The target was a DUF4325 domain-containing protein from Flavobacteriaceae.

Target sequence: MTRKTNILSITSNTSTNLDGDLFFDFLKDNAVNDTVIVSIPGHVNLSSSFLNSSFGKYIDVFGMSKFKQNIKVSCNQSIFKQIKKYVDFYSDLVS

Starting nanobody, numbered sequentially along the chain: EVQLVESGGGLVQAGGSLRLSCAASGRTISNFLMGWFRQAPGKERTFVARIGLSGRRKYYADSVKGRFTISRDNAKNTVYLQMNSLKPEDTAIYYCAAADLTLMSKEWQYWGQGTQVTVSS

This is the structural model for those sequences.
């Protein structure tokens, strides 16, 4: 079952570790046994702290295979490149 | 901007245990890869262990696997090294190190002053 959710409905901001923790809690609840599509509007800025506490923590806990399988992102090219660069960096560091 | 202070070193008999602590201040360690290194007299500093952001993923030098355990408590801003079954070869100054992952770099930017561990026969 695939869910589509706007990131701003999960957390009103994407700038702090706490914001990332909120997004991680959503991923833990919805993207471990199922696939989720997360839409990220083009005006959204994803901080490194946010990415560490959300995608970084997800990969740390569930692994890169689970991340690739269950988390899909709908966003512009710039945001996609940022996320891919972060994910590739962190997964290489902890694998 | 982050300061690291190690503690818990000392003199211990072979086969004994010690627990090292690394207290961080200035910034939270929530965004940091944390690690332990050691330097024996007259030798180069060598890797001992490192731990990922959540504390789930841990990596060890072959010489300490099964005897040492790295852990972190982000709420207390502290990293630990539990050292069991100590050998004279473990005698060294132990250093805590941090890599700031917001910089997207694998380099260890911050280092403590070290704590001495001496293991006697």
């Amino acid at each position: 079952m695939t869910r589509k959710t706007n990131i701003l409905s999960i957390t009103s901001n994407t700038s702090t570790n706490l914001d990332g923790d909120l997004f991680f809690d959503f991923l833990k609840d919805n993207a471990v046994n199922d696939t989720v599509i997360v839409s990220i509007p083009g005006h959204v800025n994803l901080s490194s702290s946010f990415l560490n506490s959300s995608f970084g923590k997800y990969i740390d806990v569930f692994g890169m295979s689970k991340f690739k399988q269950n988390i899909k992102v709908s966003c512009n090219q710039s945001i996609f490149k940022q996320i891919k660069k972060y994910v590739d960096f962190y997964s290489d560091l902890v694998s | 901007e982050v300061q690291l202070v190690e503690s818990g070193g000392g003199l211990v008999q072979a086969g004994g245990s010690l627990r090292l602590s690394c207290a961080a201040s200035g910034r939270t360690i929530s965004n940091f890869l944390m690690g332990w290194f050691r330097q024996a007299p007259g030798k180069e500093r060598t890797f001992v262990a490192r731990i990922g952001l959540s504390g789930r993923r841990k990596y060890y030098a072959d010489s300490v696997k099964g005897r040492f355990t790295i852990s972190r408590d982000n709420a207390k801003n502290t990293v630990y090294l539990q050292m069991n079954s100590l050998k004279p070869e473990d005698t060294a100054i132990y250093y805590c190190a941090a890599a700031d992952l917001t910089l997207m770099s694998k380099e260890w930017q911050y280092w403590g002053q070290g704590t001495q561990v001496t293991v006697s026969s």

All structures and outcomes here came from computation, not from measurement.

## Mutant 1: Ala99

The first replacement was alanine 99 to arginine, at a binder CDR3 position with no consistent target contact. Predicted binding went down. Arginine could not be placed reliably, so the contacts offered no explanation.

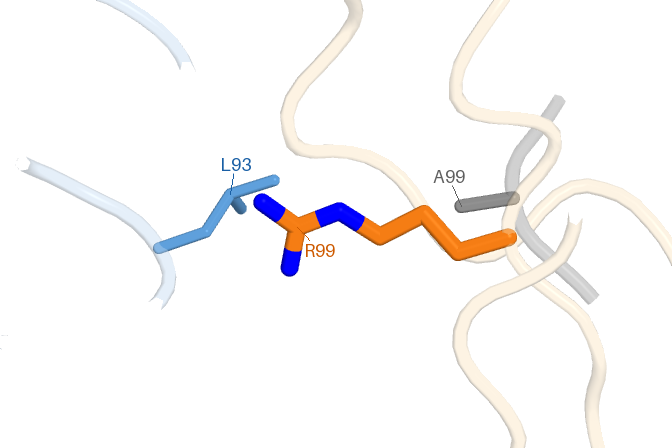
Alanine 99 to arginine beside target Leu93, with the old side chain gray, the new one orange and target residues blue. In every panel, a dashed line is a polar contact in that particular model; a bond that most other predictions lack is treated as absent in the text.

## Mutant 2: Tyr59

Tyrosine 59 to lysine removed a CDR2 ring that lay against target Val94 and hydrogen-bonded to its backbone. This produced a large predicted gain, and the mutant became the parent sequence. Lysine made no lasting contact, but binder Leu53 gained a backbone hydrogen bond to target Asp60. Losing the ring may have let the loop settle better.

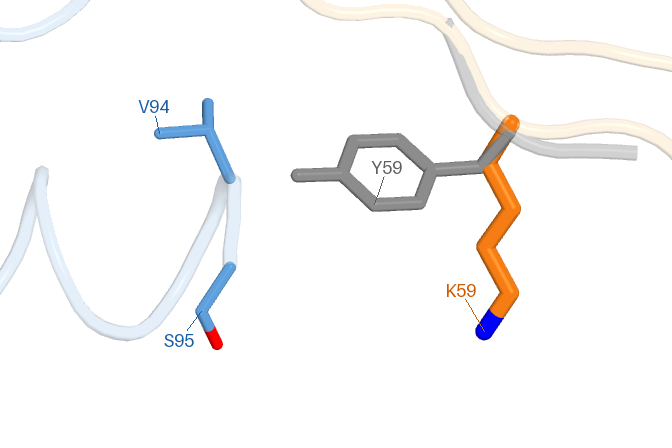
Tyrosine 59 to lysine, with target Val94 and Ser95.

## Mutant 3: Gly52

Glycine 52 to lysine added a side chain where CDR2 only grazed target Asp60, Tyr90 and Val94. Modelled binding was far weaker than for the parent sequence. Lysine formed a salt bridge with Asp60 and pressed against target Tyr90 and Leu93, but binder Leu53 lost its backbone hydrogen bonds and binder Leu33 left Leu93. The bulk probably wedged the surfaces apart.

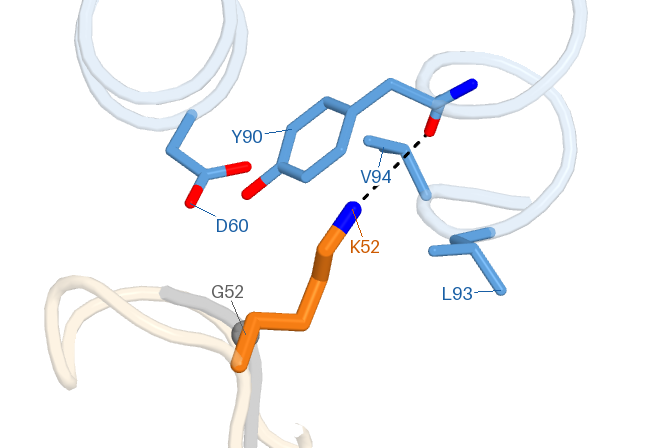
Glycine 52 to lysine among target Asp60, Tyr90, Leu93 and Val94.

## Mutant 4: Leu53

Leucine 53 to phenylalanine enlarged a CDR2 residue that rested on target Asn52 and Tyr90, its backbone hydrogen-bonded to Asp60 and Tyr90. Per the model, binding fell sharply. No dependable pose emerged, so a poorly fitting ring was only a guess.

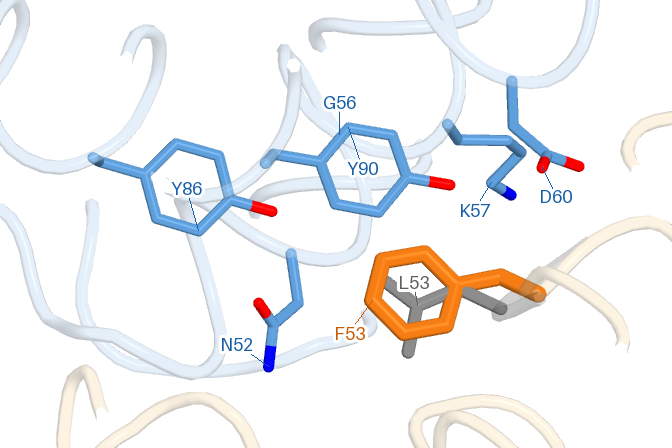
Leucine 53 to phenylalanine near target Asn52, Asp60 and Tyr90.

## Mutant 5: Leu101

Leucine 101 to tyrosine altered CDR3's contact with a hydrophobic helical patch, target Phe89, Tyr90 and Leu93. The computed verdict was greatly reduced binding. Tyrosine's placement was uncertain, but it may have been the wrong shape for the site.

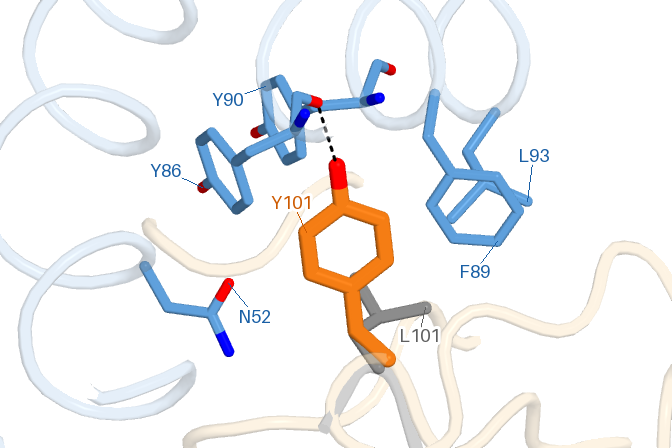
Leucine 101 to tyrosine, with target Phe89, Tyr90 and Leu93.

## Mutant 6: Arg50

Arginine 50 to proline removed a CDR2 side chain hydrogen-bonded to the backbone of target Leu93. The mutant was expected to bind much worse. Proline had no persistent target contact and, lacking a backbone NH, may also have disturbed the binder's fold.

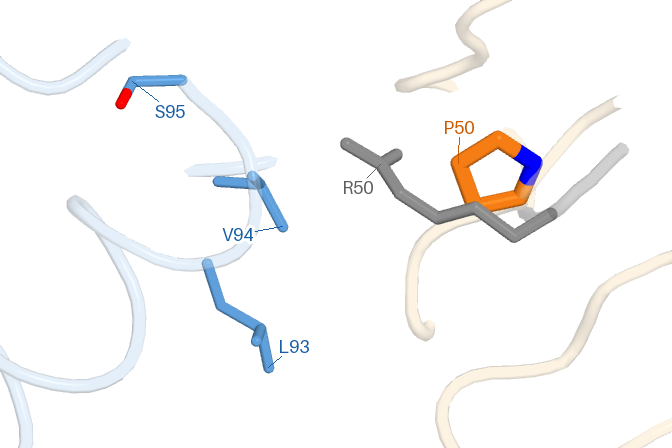
Arginine 50 to proline near target Leu93, Val94 and Ser95.

## Mutant 7: Arg56

Arginine 56 to valine shortened a CDR2 residue leaning on target Val61. Predicted binding went up, and the replacement was carried forward. Valine kept that contact, although binder Leu53 lost its backbone bond to target Asp60. A compact nonpolar group plausibly suited Val61 better than a flexible, charged one.

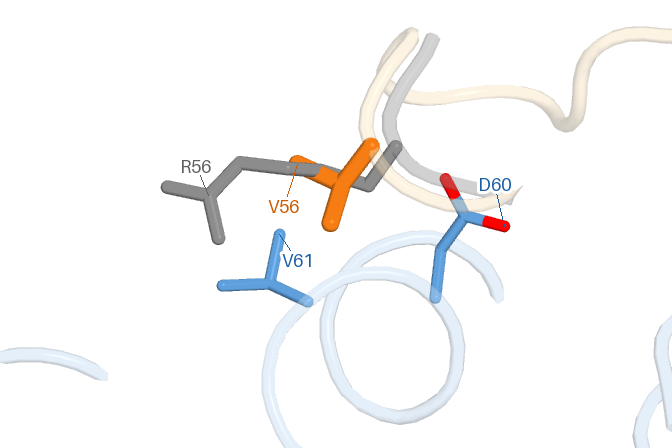
Arginine 56 to valine beside target Asp60 and Val61.

## Mutant 8: Ala99

Alanine 99 to isoleucine enlarged a CDR3 residue that still had no regular target partner. It produced a gain in modelled binding and joined the parent sequence. Isoleucine just brushed target Leu93, which binder Leu101 stopped touching, while binder Lys106 reached target Phe89. Since arginine had fared worse here, nonpolar bulk may have helped shape the loop.

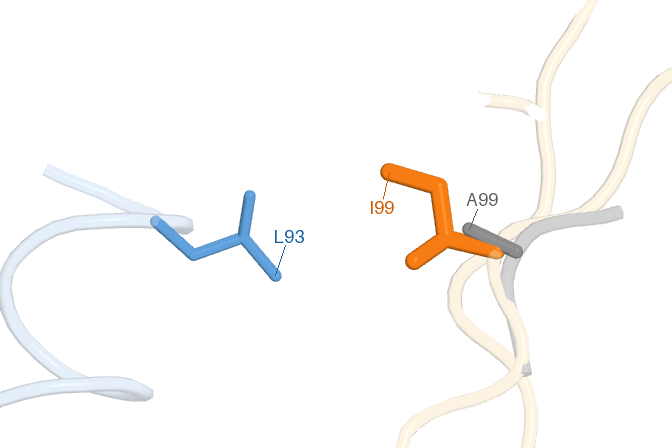
Alanine 99 to isoleucine beside target Leu93.

## Mutant 9: Arg50

Arginine 50 to isoleucine replaced a side chain that now lay on target Val94 and hydrogen-bonded to the backbone of Ser95. Predicted binding was weaker than for the parent sequence. Like proline, isoleucine made no stable contact, suggesting that arginine's reach and hydrogen-bond donors mattered.

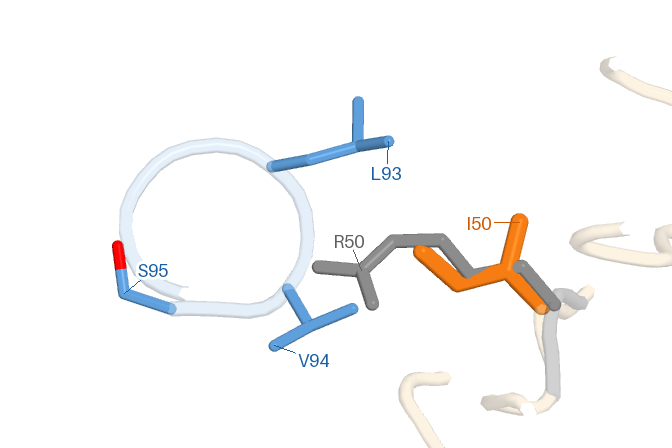
Arginine 50 to isoleucine, with target Leu93, Val94 and Ser95.

## Mutant 10: Ser54

Serine 54 to threonine added a methyl group in CDR2, where serine touched target Lys57 and hydrogen-bonded to Asp60 through both backbone and side chain. Per the model, binding barely moved, and the parent sequence stayed. Threonine kept those contacts and added target Val61, apparently too small an addition to matter.

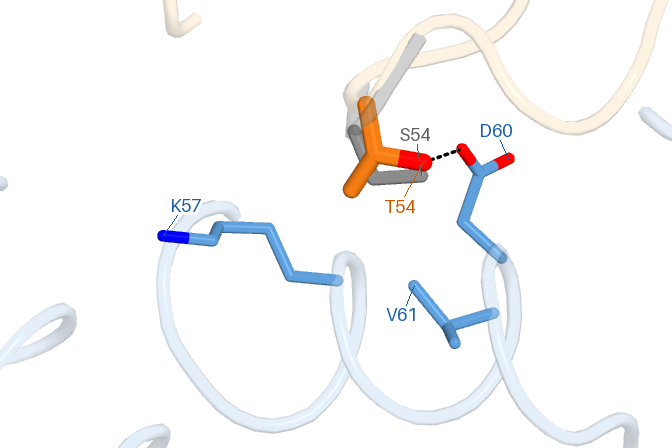
Serine 54 to threonine near target Lys57, Asp60 and Val61.

## Mutant 11: Thr102

Threonine 102 to asparagine changed a CDR3 residue resting on target Ser48. The computed verdict was essentially unchanged binding, so threonine stayed. Asparagine kept Ser48 and hydrogen-bonded to target Asn52, a gain perhaps offset by lost packing elsewhere on target Lys57 and Phe89.

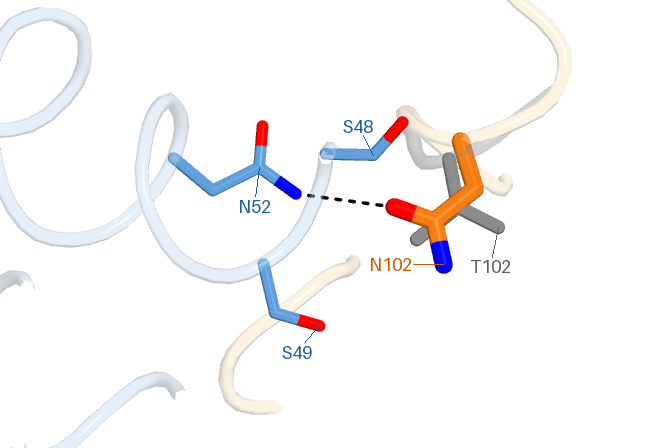
Threonine 102 to asparagine, with target Ser48, Ser49 and Asn52.

## Mutant 12: Gly52

Glycine 52 to isoleucine put a branched group where the binder skimmed target Asp60 and Tyr90. The mutant was expected to bind far worse. Isoleucine took over target Val94 from binder Arg50, while binder Leu53 lost target Gly56 and its backbone bond to Tyr90. As with lysine, a side chain seemed to dislodge the neighboring leucine.

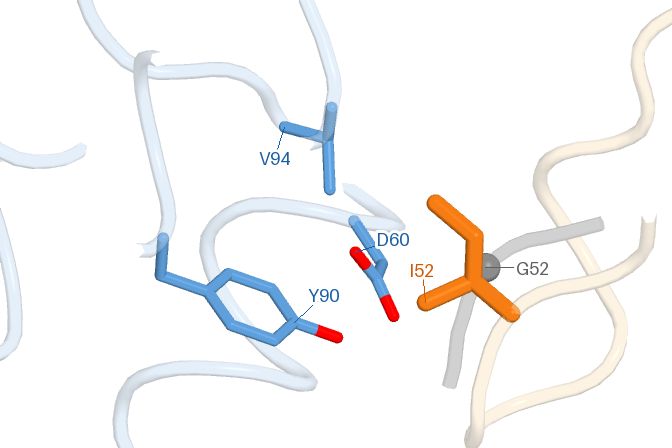
Glycine 52 to isoleucine among target Asp60, Tyr90 and Val94.

## Mutant 13: Ser54

Serine 54 to glutamate exchanged the hydroxyl bonded to target Asp60, beside Lys57, for a negative charge. Predicted binding stayed about level, and serine was retained. Glutamate formed a salt bridge with Lys57, and the backbones of binder Gly55, Val56 and Arg57 gained bonds to Asp60. These may have merely balanced the lost hydroxyl bond and repulsion from Asp60.

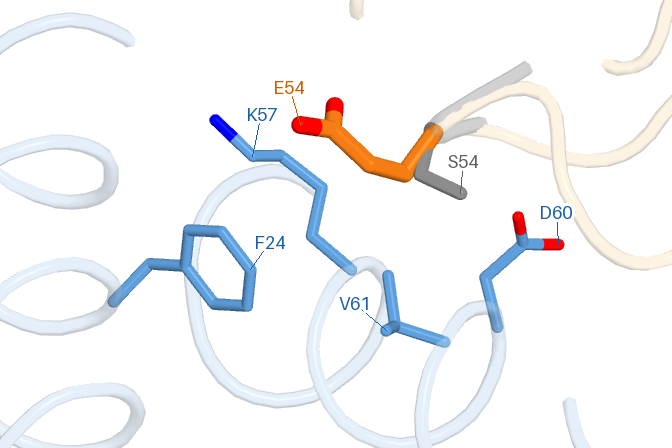
Serine 54 to glutamate near target Lys57, Asp60 and Val61.

## Mutant 14: Lys106

Lysine 106 to tyrosine replaced a CDR3 residue that lay across target Phe89 and Leu93 and formed a salt bridge with Asp92. It produced little net change in modelled binding and was not kept. Tyrosine preserved that packing and hydrogen-bonded to Asp92, suggesting that the charge was dispensable.

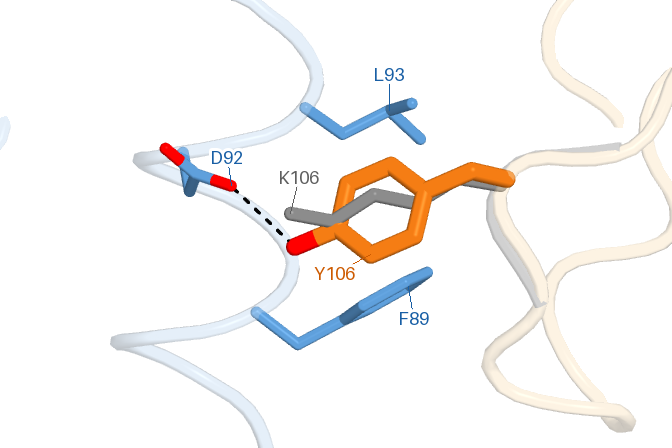
Lysine 106 to tyrosine, with target Phe89, Asp92 and Leu93.

## Mutant 15: Leu53

Leucine 53 to tyrosine introduced a ring where leucine nestled against target Asn52, Gly56 and Tyr90. Computed binding was much weaker than for the parent sequence. Tyrosine kept the backbone bonds, hydrogen-bonded to target Asn17 and reached target Ser53 and Lys57, but left Gly56. The contacts did not readily explain the drop, though the ring, like phenylalanine's, may have fitted poorly.

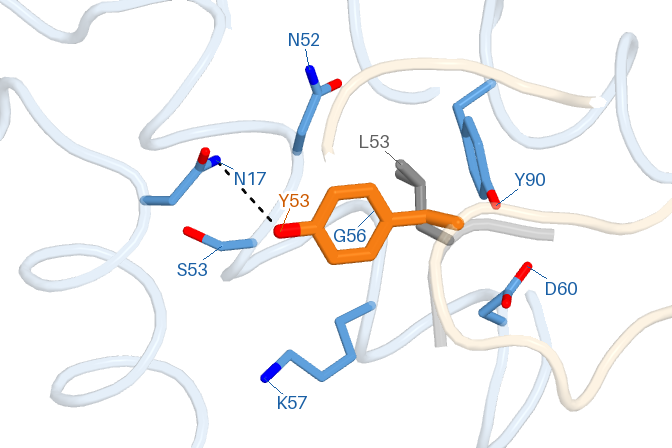
Leucine 53 to tyrosine among target Asn17, Asn52, Gly56 and Tyr90.

## Mutant 16: Leu101

Leucine 101 to methionine put an unbranched chain where leucine met target Phe89 and Tyr90. Per the model, binding moved downward. Methionine kept both partners and added target Leu93, so lost contacts were not the explanation. Its flexibility may have made it costlier to hold in place.

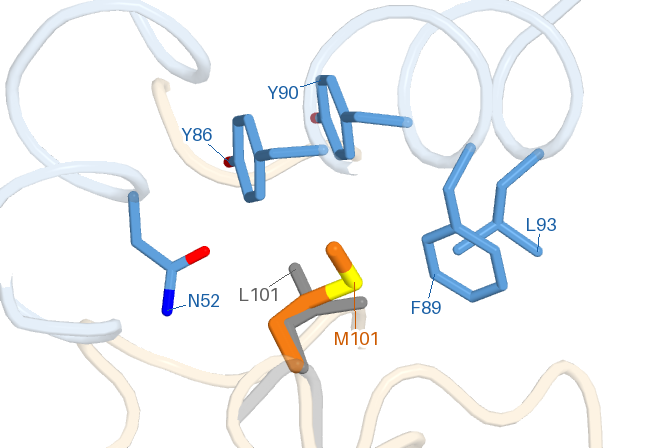
Leucine 101 to methionine near target Phe89, Tyr90 and Leu93.

## Mutant 17: Ser30

Serine 30 to glutamine lengthened a CDR1 residue in glancing contact with target Asn17 and Asn52. The predicted verdict was roughly unchanged binding, and serine stayed. Glutamine settled against Asn17, probably too peripheral a contact to help.

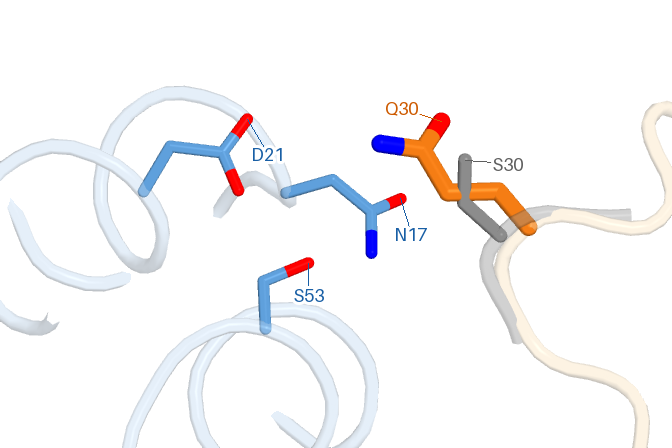
Serine 30 to glutamine, with target Asn17, Asp21 and Ser53.

## Mutant 18: Leu53

Leucine 53 to glutamine placed a polar amide where leucine touched target Asn52, Gly56 and Tyr90. The mutant was expected to bind much worse. Glutamine hydrogen-bonded to Asn52 and Tyr90, but its backbone bonds vanished, and binder Asn31 let go of target Ser49 and Asn52. New polar contacts apparently could not replace leucine's nonpolar fit.

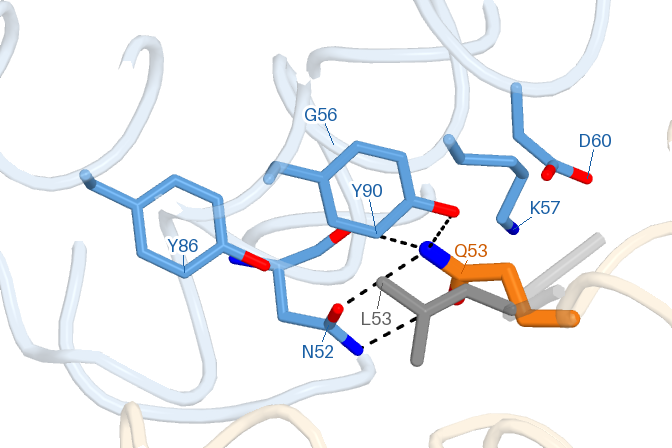
Leucine 53 to glutamine among target Asn52, Gly56, Asp60 and Tyr90.

## Mutant 19: Ser54

Serine 54 to tyrosine brought a large ring to the contact with target Lys57 and Asp60. Predicted binding dropped steeply. Tyrosine lay on target Ser53 and Lys57 and held Asp60 only through its backbone, while binder Leu53 lost target Gly56. Glutamate had also given up the side-chain bond without net harm, so bulk was the likelier cause.

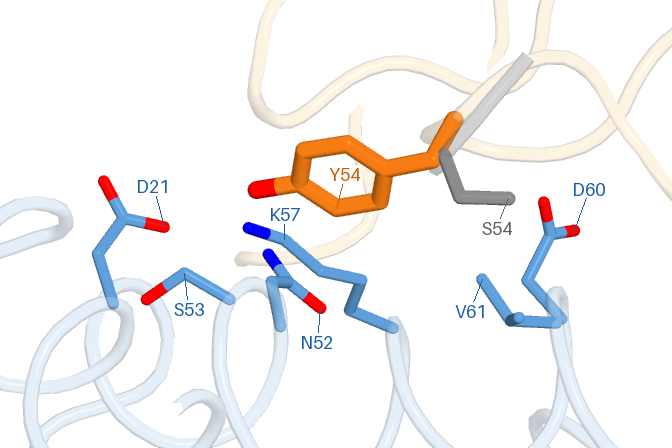
Serine 54 to tyrosine near target Ser53, Lys57 and Asp60.

## What the predictions favored

The best design combined tyrosine 59 to lysine, arginine 56 to valine and alanine 99 to isoleucine. It had a confidently modelled interface and was predicted to bind far better than the start.

Final sequence: EVQLVESGGGLVQAGGSLRLSCAASGRTISNFLMGWFRQAPGKERTFVARIGLSGVRKKYADSVKGRFTISRDNAKNTVYLQMNSLKPEDTAIYYCAAIDLTLMSKEWQYWGQGTQVTVSS

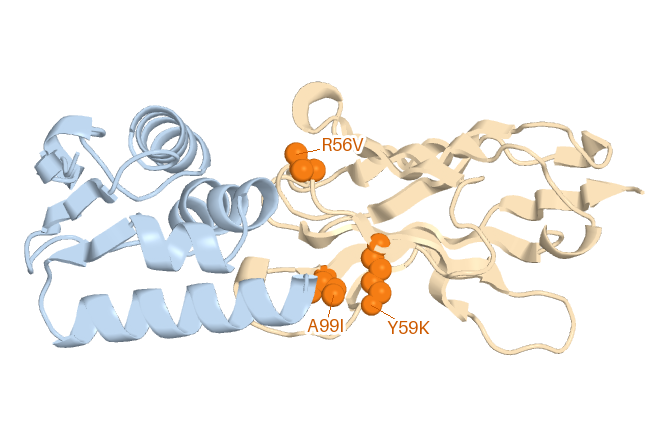
The final complex, with the target pale blue, the binder pale orange and the changed side chains as orange spheres.

The predictions favored a CDR2 seated closely against target Asp60 and Tyr90. On the binder, that meant glycine at 52, leucine at 53 and a long hydrogen-bond donor, arginine, at 50. Position 54 accepted serine, threonine or glutamate, valine suited 56, and lysine beat tyrosine at 59. Binder Asn31, Leu33, Arg57 and Met104 also made contacts but were never varied.

In CDR3, they favored leucine at 101 against target Phe89 and Tyr90, nonpolar isoleucine at 99, and a residue at 106 able both to pack and to bond with target Asp92. They disfavored bulk at 52, rings at 53, 54 or 101, glutamine at 53, methionine at 101, arginine at 99, and proline or isoleucine at 50. Extra contacts alone were a poor guide to predicted binding, especially when they came at the expense of binder Leu53's fit.